Editing a minibinder against a predicted N-acetyltransferase

The target is a predicted N-acetyltransferase, with this sequence: MTNTFNIVEVRNSTDLEDTLKLFLKYVEYAGSLGINLAFQDISKELESMPGKYSPPTGELLLARDSTTGKPLACVGLRPLEGSYCEMKRLYVCEEARGLGLGTAMVKKIMEAGKSLGYKQIRLDTVPIMNDAVELYKKCGFETISAYYDTPLENTIFLGCQL

The minibinder starts as: SEKAEKMIDAFLLAVLIIREARAQGIFTPEMQALLKEIDKALDEIYANPGDESKYEYMIKLIKKFRDAFKKEYEKSGSKSPRLKELYEEINKLQ

In silico complex, binder last:
């Protein structure tokens, strides 16, 4: 068994604070690519986190370096309408890229969605993140119709049956 | 960038203070108003990719938030060890 990283459910304040920092890095990264995330709920999401990512309807995952404990990646799952859920805020630190961590995080959050009883997991992404689209497709996601109205141009919506 | 990292660290401290200050009942309308200004500054960062003056302005707003929090924290007499820790940490913000 390879112990390069371990993925934990965020349940304590230390893990939550490290996850909040990774989420802020996600926000800054999107901005550096010209992706405007000026939705009013970014600040509210930060203030209430784990918020919609809380059990029993959501999940929040943090990956740490197995040796150093350094936070490397995060991802969240929150409920949508009916039996659907949404994957949000996938971020992998630059120093952890190339380790298969992005795929591991996506697969782990999909397992969580299935375990929580959801029938489909959804996400949205913008085309400038083409390498993320290929990762999602390799995990079984396919293009679907938009499930909400977004101001972000050229948003791609993806879904996967759980 | 170094300015982006400073902004991220400062913003994280502000978020942590907000979360704890609300739990302790010392989150004020002045602090809330400053958070709305910080949200607007975030919009400006998004609208101006690569403009580091927007990060500098965000940090300036977070320093104003620190000053508002410091005033309320000192008045409150709070005994929360967590809030004291955050108070000390945000005072290091340069």
């Amino acid at each position: 068994m390879t112990n390069t990283f371990n993925i934990v459910e965020v349940r304590n304040s230390t893990d939550l604070e490290d996850t909040l920092k990774l989420f802020l890095k996600y926000v800054e990264y999107a901005g550096s690519l010209g992706i405007n995330l000026a939705f009013q709920d970014i600040s509210k999401e930060l203030e209430s986190m784990p918020g919609k990512y809380s059990p029993p309807t959501g999940e929040l995952l943090l990956a740490r370096d197995s040796t150093t404990g350094k936070p490397l990646a995060c991802v969240g799952l929150r409920p949508l309408e009916g039996s659907y859920c949404e994957m949000k805020r996938l971020y992998v630190c630059e120093e952890a890229r190339g380790l298969g961590l992005g795929t591991a995080m996506v697969k782990k959050i999909m397992e969580a969605g299935k375990s929580l009883g959801y029938k489909q997991i959804r996400l949205d992404t913008v085309p400038i993140m083409n390498d993320a689209v290929e990762l999602y497709k390799k995990c079984g996601f396919e293009t679907i119709s938009a499930y909400y109205d977004t101001p972000l141009e050229n948003t791609i919506f993806l879904g996967c049956q759980l | 960038s170094e300015k982006a990292e400073k902004m991220i660290d400062a913003f994280l401290l502000a978020v942590l203070i907000i979360r704890e200050a609300r739990a302790q009942g010392i989150f004020t309308p002045e602090m809330q108003a400053l958070l709305k200004e910080i949200d607007k500054a975030l919009d400006e960062i998004y609208a101006n990719p690569g403009d580091e003056s927007k990060y500098e302005y965000m940090i300036k707003l977070i320093k104003k938030f620190r000053d508002a929090f410091k005033k309320e924290y000192e008045k409150s007499g709070s005994k929360s060890p967590r809030l004291k820790e955050l108070y000390e940490e945000i005072n290091k913000l340069q």

Every structure and binding outcome here is computed, not measured.

Would I8Q+R19Q+R82L be predicted to mature affinity? The binder's Ile8 packs on target Lys21, Leu24, Lys25 and Glu28, Arg19 hydrogen-bonds to the backbone of target Leu46, Glu47 and Met49, and Arg82 pairs with target Glu17. No, predicted affinity erodes sharply. The complex cannot be placed with confidence, perhaps because several anchors go at once.

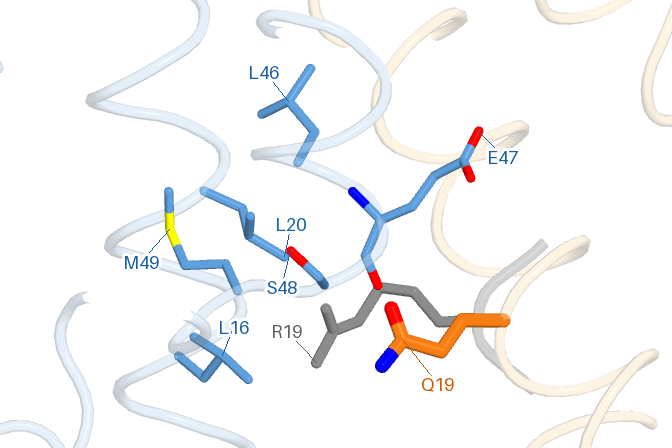
R19Q laid onto the earlier pose near target Leu46, Glu47 and Met49, with the old side chain gray, the new one orange and target residues blue. Only one of the repeated predictions is pictured each time, with dashes for its possible hydrogen bonds; the discussion ignores those that don't recur across predictions.

Suppose we swap in L12Y, replacing a leucine that rests on target Leu20, Lys21 and Leu24. Is that an upgrade? No, a predicted downgrade. Tyr12 hydrogen-bonds to the backbone of target Glu17 but leaves Leu24, suggesting that leucine fits this greasy patch better.

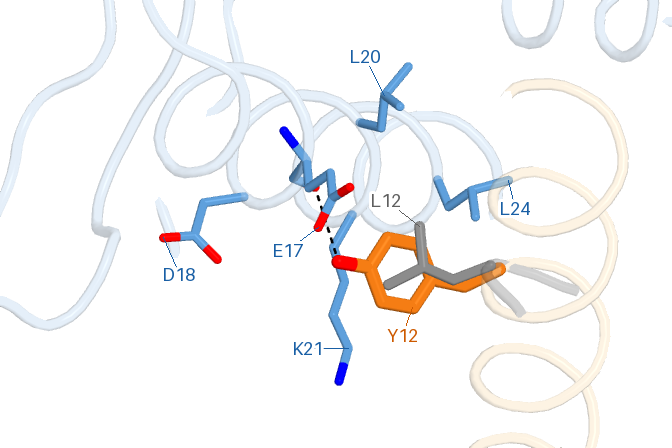
L12Y beside target Glu17, Leu20, Lys21 and Leu24.

Does M7H+D9Q+I18K favour or disfavour binding? Met7 has no steady contact, Asp9 forms a salt bridge with target Lys21, and Ile18 packs on target Glu47. It disfavours predicted binding. Lys18 gains a salt bridge to Glu47, but Gln9 loses the one to Lys21, and the binder's Asp39 now lies near the like-charged Glu47. The costs seem to outweigh the gain.

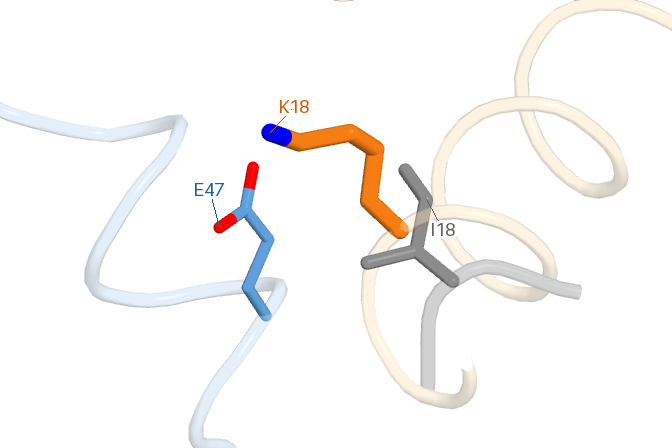
I18K beside target Glu47.

Does I18V+D39E+D43H retain, exceed or fall short of the binding of the running best? Ile18 touches target Glu47, Asp39 hydrogen-bonds to target Ser43, and Asp43 lies against target Ala38. It exceeds it in the prediction, and all three edits carry forward. Val18 still touches Glu47, His43 packs on target Phe39, and Glu39 adds hydrogen bonds to the backbone of target Asp41, Ile42 and Ser43. The longer acid may reach backbone NH groups well enough to offset repulsion from Asp41, though no edit can take sole credit.

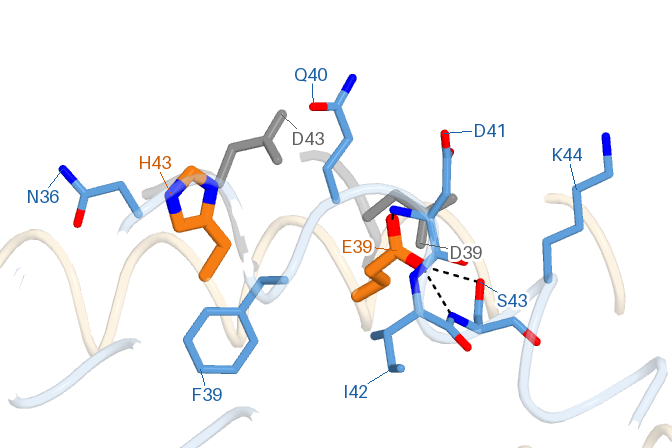
D39E and D43H with target Phe39, Asp41, Ile42 and Ser43.

Does F11R+R19Q+Y46V help or harm? Phe11 packs on target Leu24, Ile42 and Ser43, Arg19 holds the target backbone around Glu47, and Tyr46 contacts target Glu28 and Phe39. It harms predicted binding badly. The pose shifts, Arg11 leaves Ile42, Gln19 misses the backbone of target Leu46, and Val46 only grazes target Gly31. Losing both aromatic rings probably strips away useful packing.

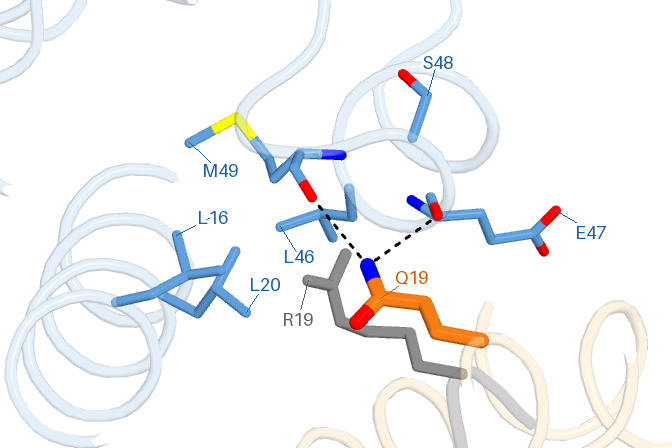
R19Q near target Leu46, Glu47 and Met49.

Is L12V+L16A+E39D an improvement or a regression? Leu12 sits on target Leu20, Lys21 and Leu24, Leu16 on target Glu17, and Glu39 against the target backbone from Asp41 to Ser43. A large predicted regression. Val12 loses Leu24, Ala16 hardly reaches Glu17, and Asp39 keeps only its hydrogen bond to Ser43. Each side chain is shorter, which likely loosens the fit.

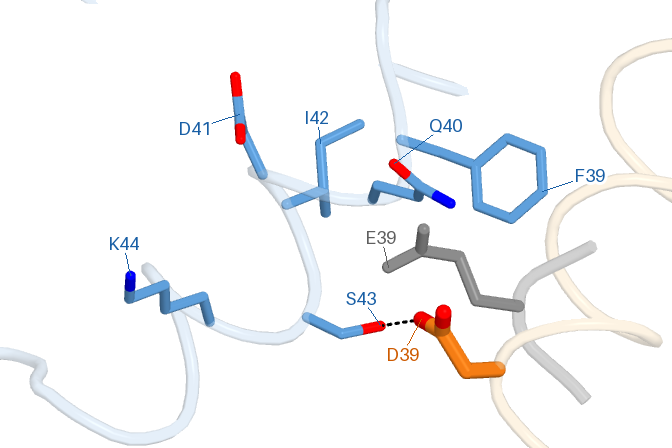
E39D beside target Asp41, Ile42 and Ser43.

Would Y46F count as affinity-maturing? The binder's Tyr46 hydrogen-bonds to target Glu28 and packs on it and on target Phe39. Yes, predicted affinity matures, and this becomes the running best. Phe46 gives up the hydrogen bond and settles on target Val27 and Glu28. Polar groups pay a price for leaving water, so a plain ring may suit this spot better.

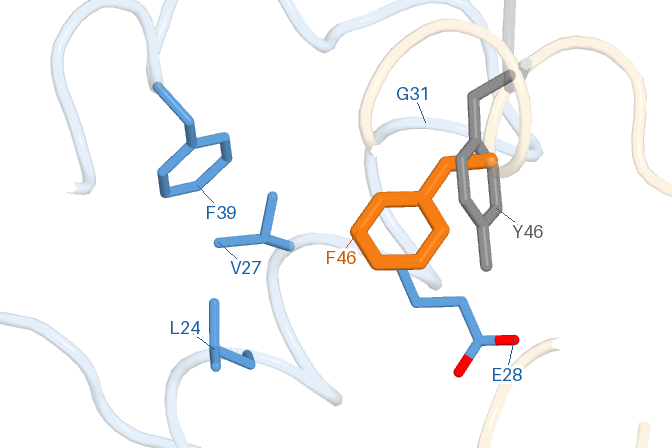
Y46F among target Val27, Glu28 and Phe39.

Would swapping in Y57N be an upgrade? Tyr57, on the binder's third helix, has no lasting contact with the target. No, the prediction is more of a wash, and Tyr57 stays. Asn57 makes no steady contact either, which probably explains the indifference.

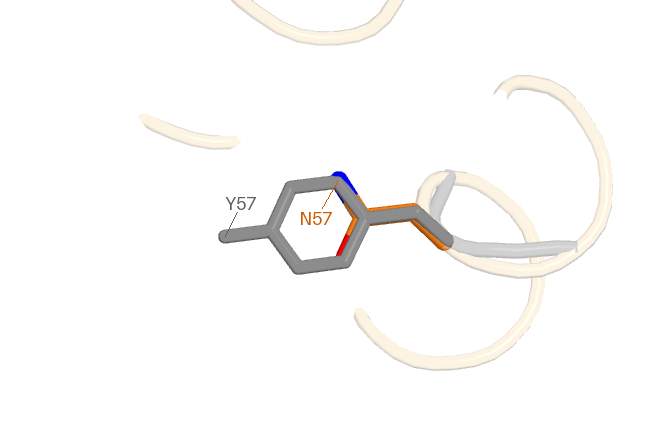
Y57N, with no target residue close enough to draw.

Is binding favoured or disfavoured by D9F+F11P+E39A? Asp9 pairs with target Lys21, Phe11 packs on target Leu24, Ile42 and Ser43, and Glu39 bonds to the target backbone nearby. It is strongly disfavoured in the model. Phe9 finds no partner, Pro11 just brushes Leu24, and Ala39 scarcely meets Ser43. Proline, lacking a backbone NH, may also disrupt the first helix.

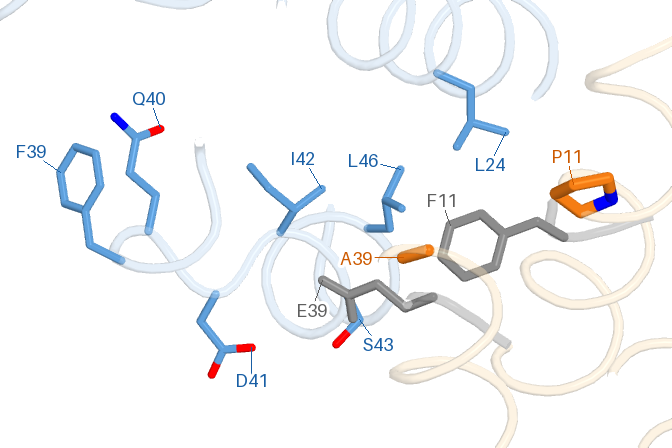
E39A and F11P near target Leu24, Asp41, Ile42 and Ser43.

Does A4L+E5D+I8H match, beat or fall short of the running best? Ala4 grazes target Glu28, Glu5 forms salt bridges with target Lys21 and Lys25, and Ile8 packs on target Leu24 and Glu28. Its predicted binding falls short. Leu4 packs on Glu28 and His8 hydrogen-bonds to it, but Asp5 pairs only with Lys25. The lost salt bridge, or a polar ring against Leu24, could be responsible.

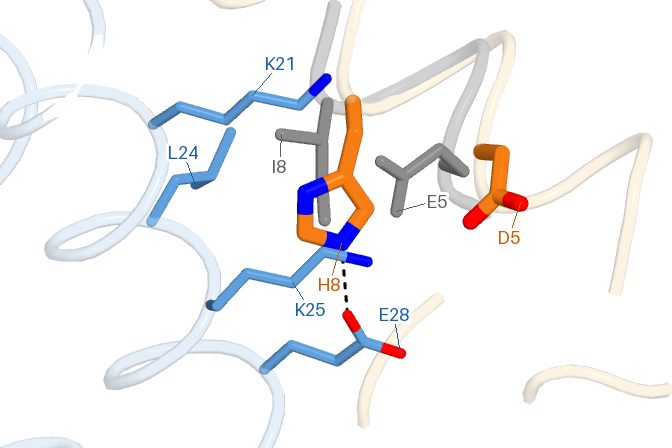
I8H and E5D facing target Lys21, Leu24, Lys25 and Glu28.

Plainly put, does I38T+L42M help or harm? Neither Ile38 nor Leu42 of the binder touches the target steadily. It helps predicted binding, and both edits join the running best. Thr38 stays clear of the target, Met42 reaches target Leu24, and the binder's His43 picks up target Leu37 and Ala38. Flexible methionine plausibly extends the hydrophobic contact, although it is never tested alone.

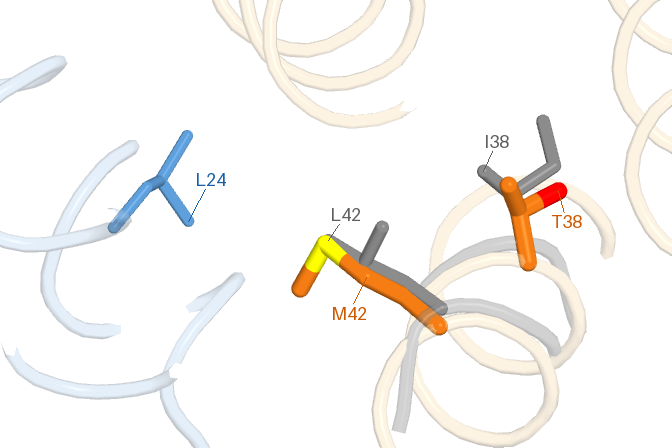
L42M and I38T, with target Leu24.

Does V18I+Y73Q+E88D improve on the running best or regress from it? Val18 packs on target Glu47, while Tyr73 and Glu88 make no steady contact. It regresses in the prediction. Ile18 still touches Glu47, but the binder's Ile8 loses target Leu24 and its Leu35 loses target Ser43 and Glu47. The edited residues' own contacts do not explain the drop.

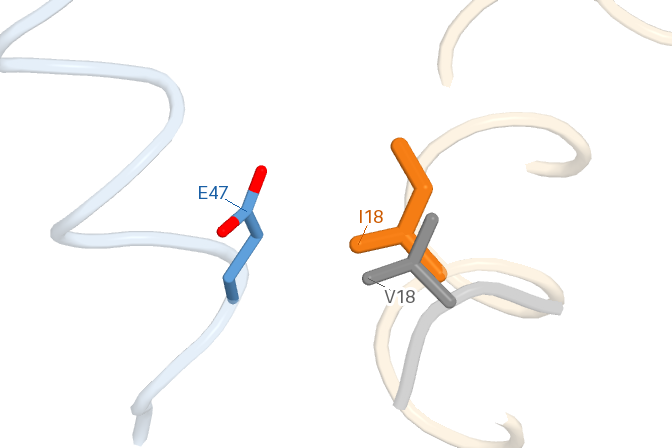
V18I beside target Glu47.

Is D9Y+M42Y+F46R an affinity-maturing change? Asp9 pairs with target Lys21, Met42 touches target Leu24, and Phe46 rests on target Val27 and Glu28. No, modelled affinity falls steeply. The binder takes a different pose, with Tyr9 on Leu24 and Glu28, Tyr42 skimming target Ala38 and Ser43, and Arg46 pairing with target Asp41. The new contacts appear to be poor substitutes for the old arrangement.

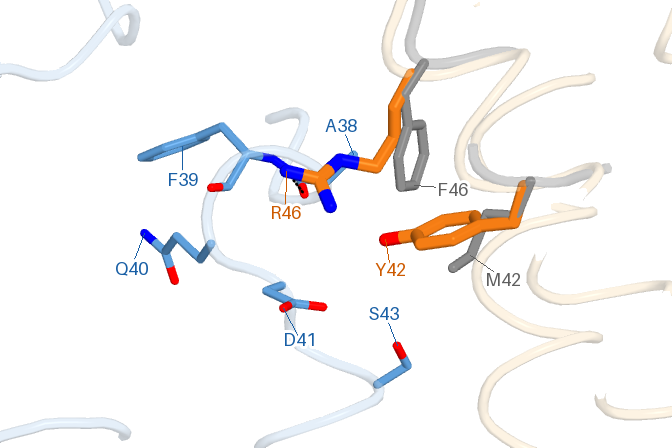
F46R and M42Y near target Ala38, Phe39, Asp41 and Ser43, with the old binder laid onto the new pose.

Suppose F11M+R19L goes in, where Phe11 packs on target Leu24 and Ser43, and Arg19 bonds to the backbone of target Leu46, Glu47 and Met49. Is that an upgrade? No, a large predicted downgrade. Met11 keeps only Leu24, and Leu19 merely rests on target Ser48. Leucine's side chain cannot donate hydrogen bonds, so the lost backbone grip is a likely contributor.

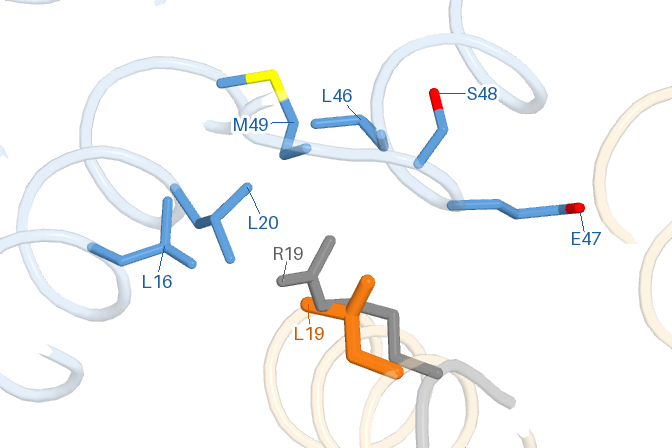
R19L near target Leu46, Glu47, Ser48 and Met49.

Does V15E, which replaces a valine packed on target Leu46, favour or disfavour binding? The prediction disfavours it. Glu15 touches more of the target and hydrogen-bonds to the backbone of target Glu47. However, it puts a negative charge next to that acid and against hydrophobic Leu46, which probably costs more than it gains.

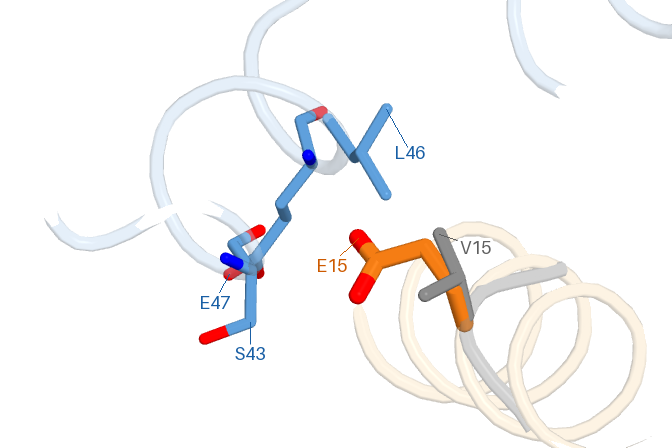
V15E beside target Ser43, Leu46 and Glu47.

Does D9W+L12F+E39S retain, exceed or fall short of the running best's binding? Asp9 pairs with target Lys21, Leu12 packs on target Leu20, Lys21 and Leu24, and Glu39 bonds to target Ile42 and Ser43. It is predicted to fall far short. The pose shifts, with Trp9 on Leu24, Phe12 reaching target Leu46, and Ser39 moving to target Phe39 and Gln40. The binder's Glu5 also loses its salt bridges, so the bulky rings may be displacing the first helix.

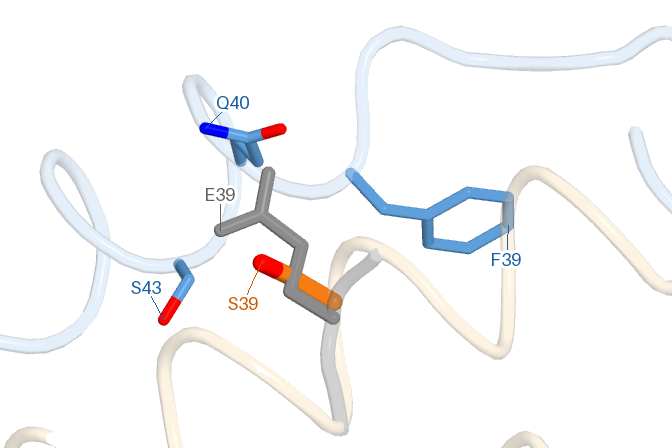
E39S near target Phe39, Gln40 and Ser43, with the old binder laid onto the new pose.

Does R22N help or harm, given that Arg22 forms a salt bridge with target Glu47? Neither, really: predicted binding holds level, and Arg22 stays. Asn22 makes only glancing contact with Glu47, so this salt bridge seems to add little, as is common for charge pairs exposed to water.

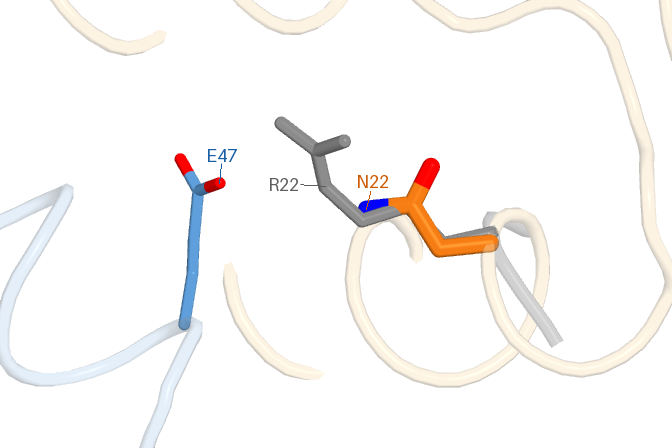
R22N beside target Glu47.

Is E39Q an improvement or a regression? The binder's Glu39 hydrogen-bonds to target Ser43 and to the backbone of Ile42 and Ser43, close to the like-charged target Asp41. A predicted regression. Gln39 bonds to Ser43 and target Glu47 but loses the backbone contacts. Since the length is unchanged, the carboxylate itself seems to matter, probably as an acceptor for backbone NH groups.

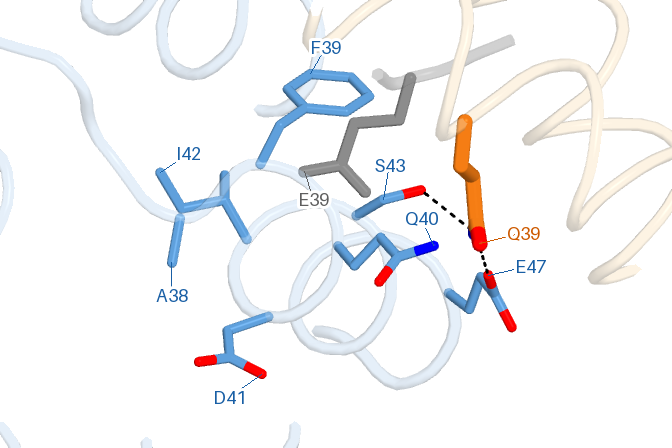
E39Q among target Phe39, Asp41, Ile42, Ser43 and Glu47.

The best design overall carries I18V+I38T+D39E+L42M+D43H+Y46F. It has a confidently modelled interface and is predicted to bind far better than the start.

Its sequence is: SEKAEKMIDAFLLAVLIVREARAQGIFTPEMQALLKETEKAMHEIFANPGDESKYEYMIKLIKKFRDAFKKEYEKSGSKSPRLKELYEEINKLQ

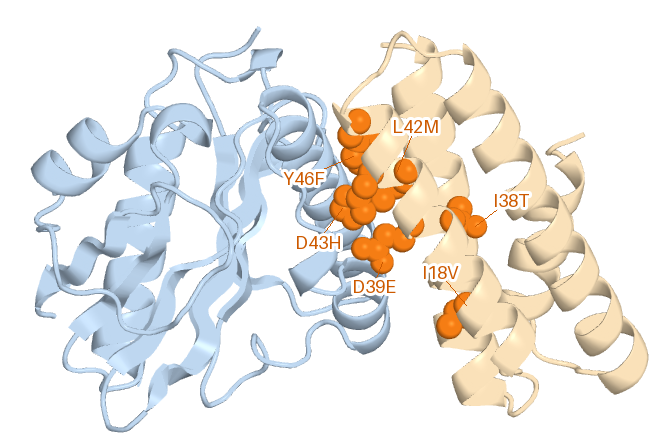
The final complex, target pale blue and binder pale orange, with side chains that differ from the start as orange spheres.

So what does this target want? The predictions favor hydrophobic cover over its Leu20, Leu24, Val27 and Leu46, supplied by the binder's Ile8, Phe11, Leu12, Val15, Met42 and Phe46. Single edits support leucine over tyrosine at 12, valine over glutamate at 15, and phenylalanine over tyrosine at 46.

They also favor polar side chains that reach the target's backbone: the binder's Glu39, apparently needing both length and charge, and Arg19, though it is only ever replaced alongside other edits. The binder's Glu5 and Asp9 complement the target's Lys21 and Lys25, and Val18 and His43 arrive together with Glu39 in a predicted gain. Arg22 and Tyr57 each tolerate asparagine.

The predictions argue against bulky rings at binder positions 9 and 12, proline in the first helix, an added acid beside target Glu47, and shortening the side chains that carry the interface. An extra hydrogen bond or salt bridge is no guarantee of a predicted gain when it disturbs the existing fit.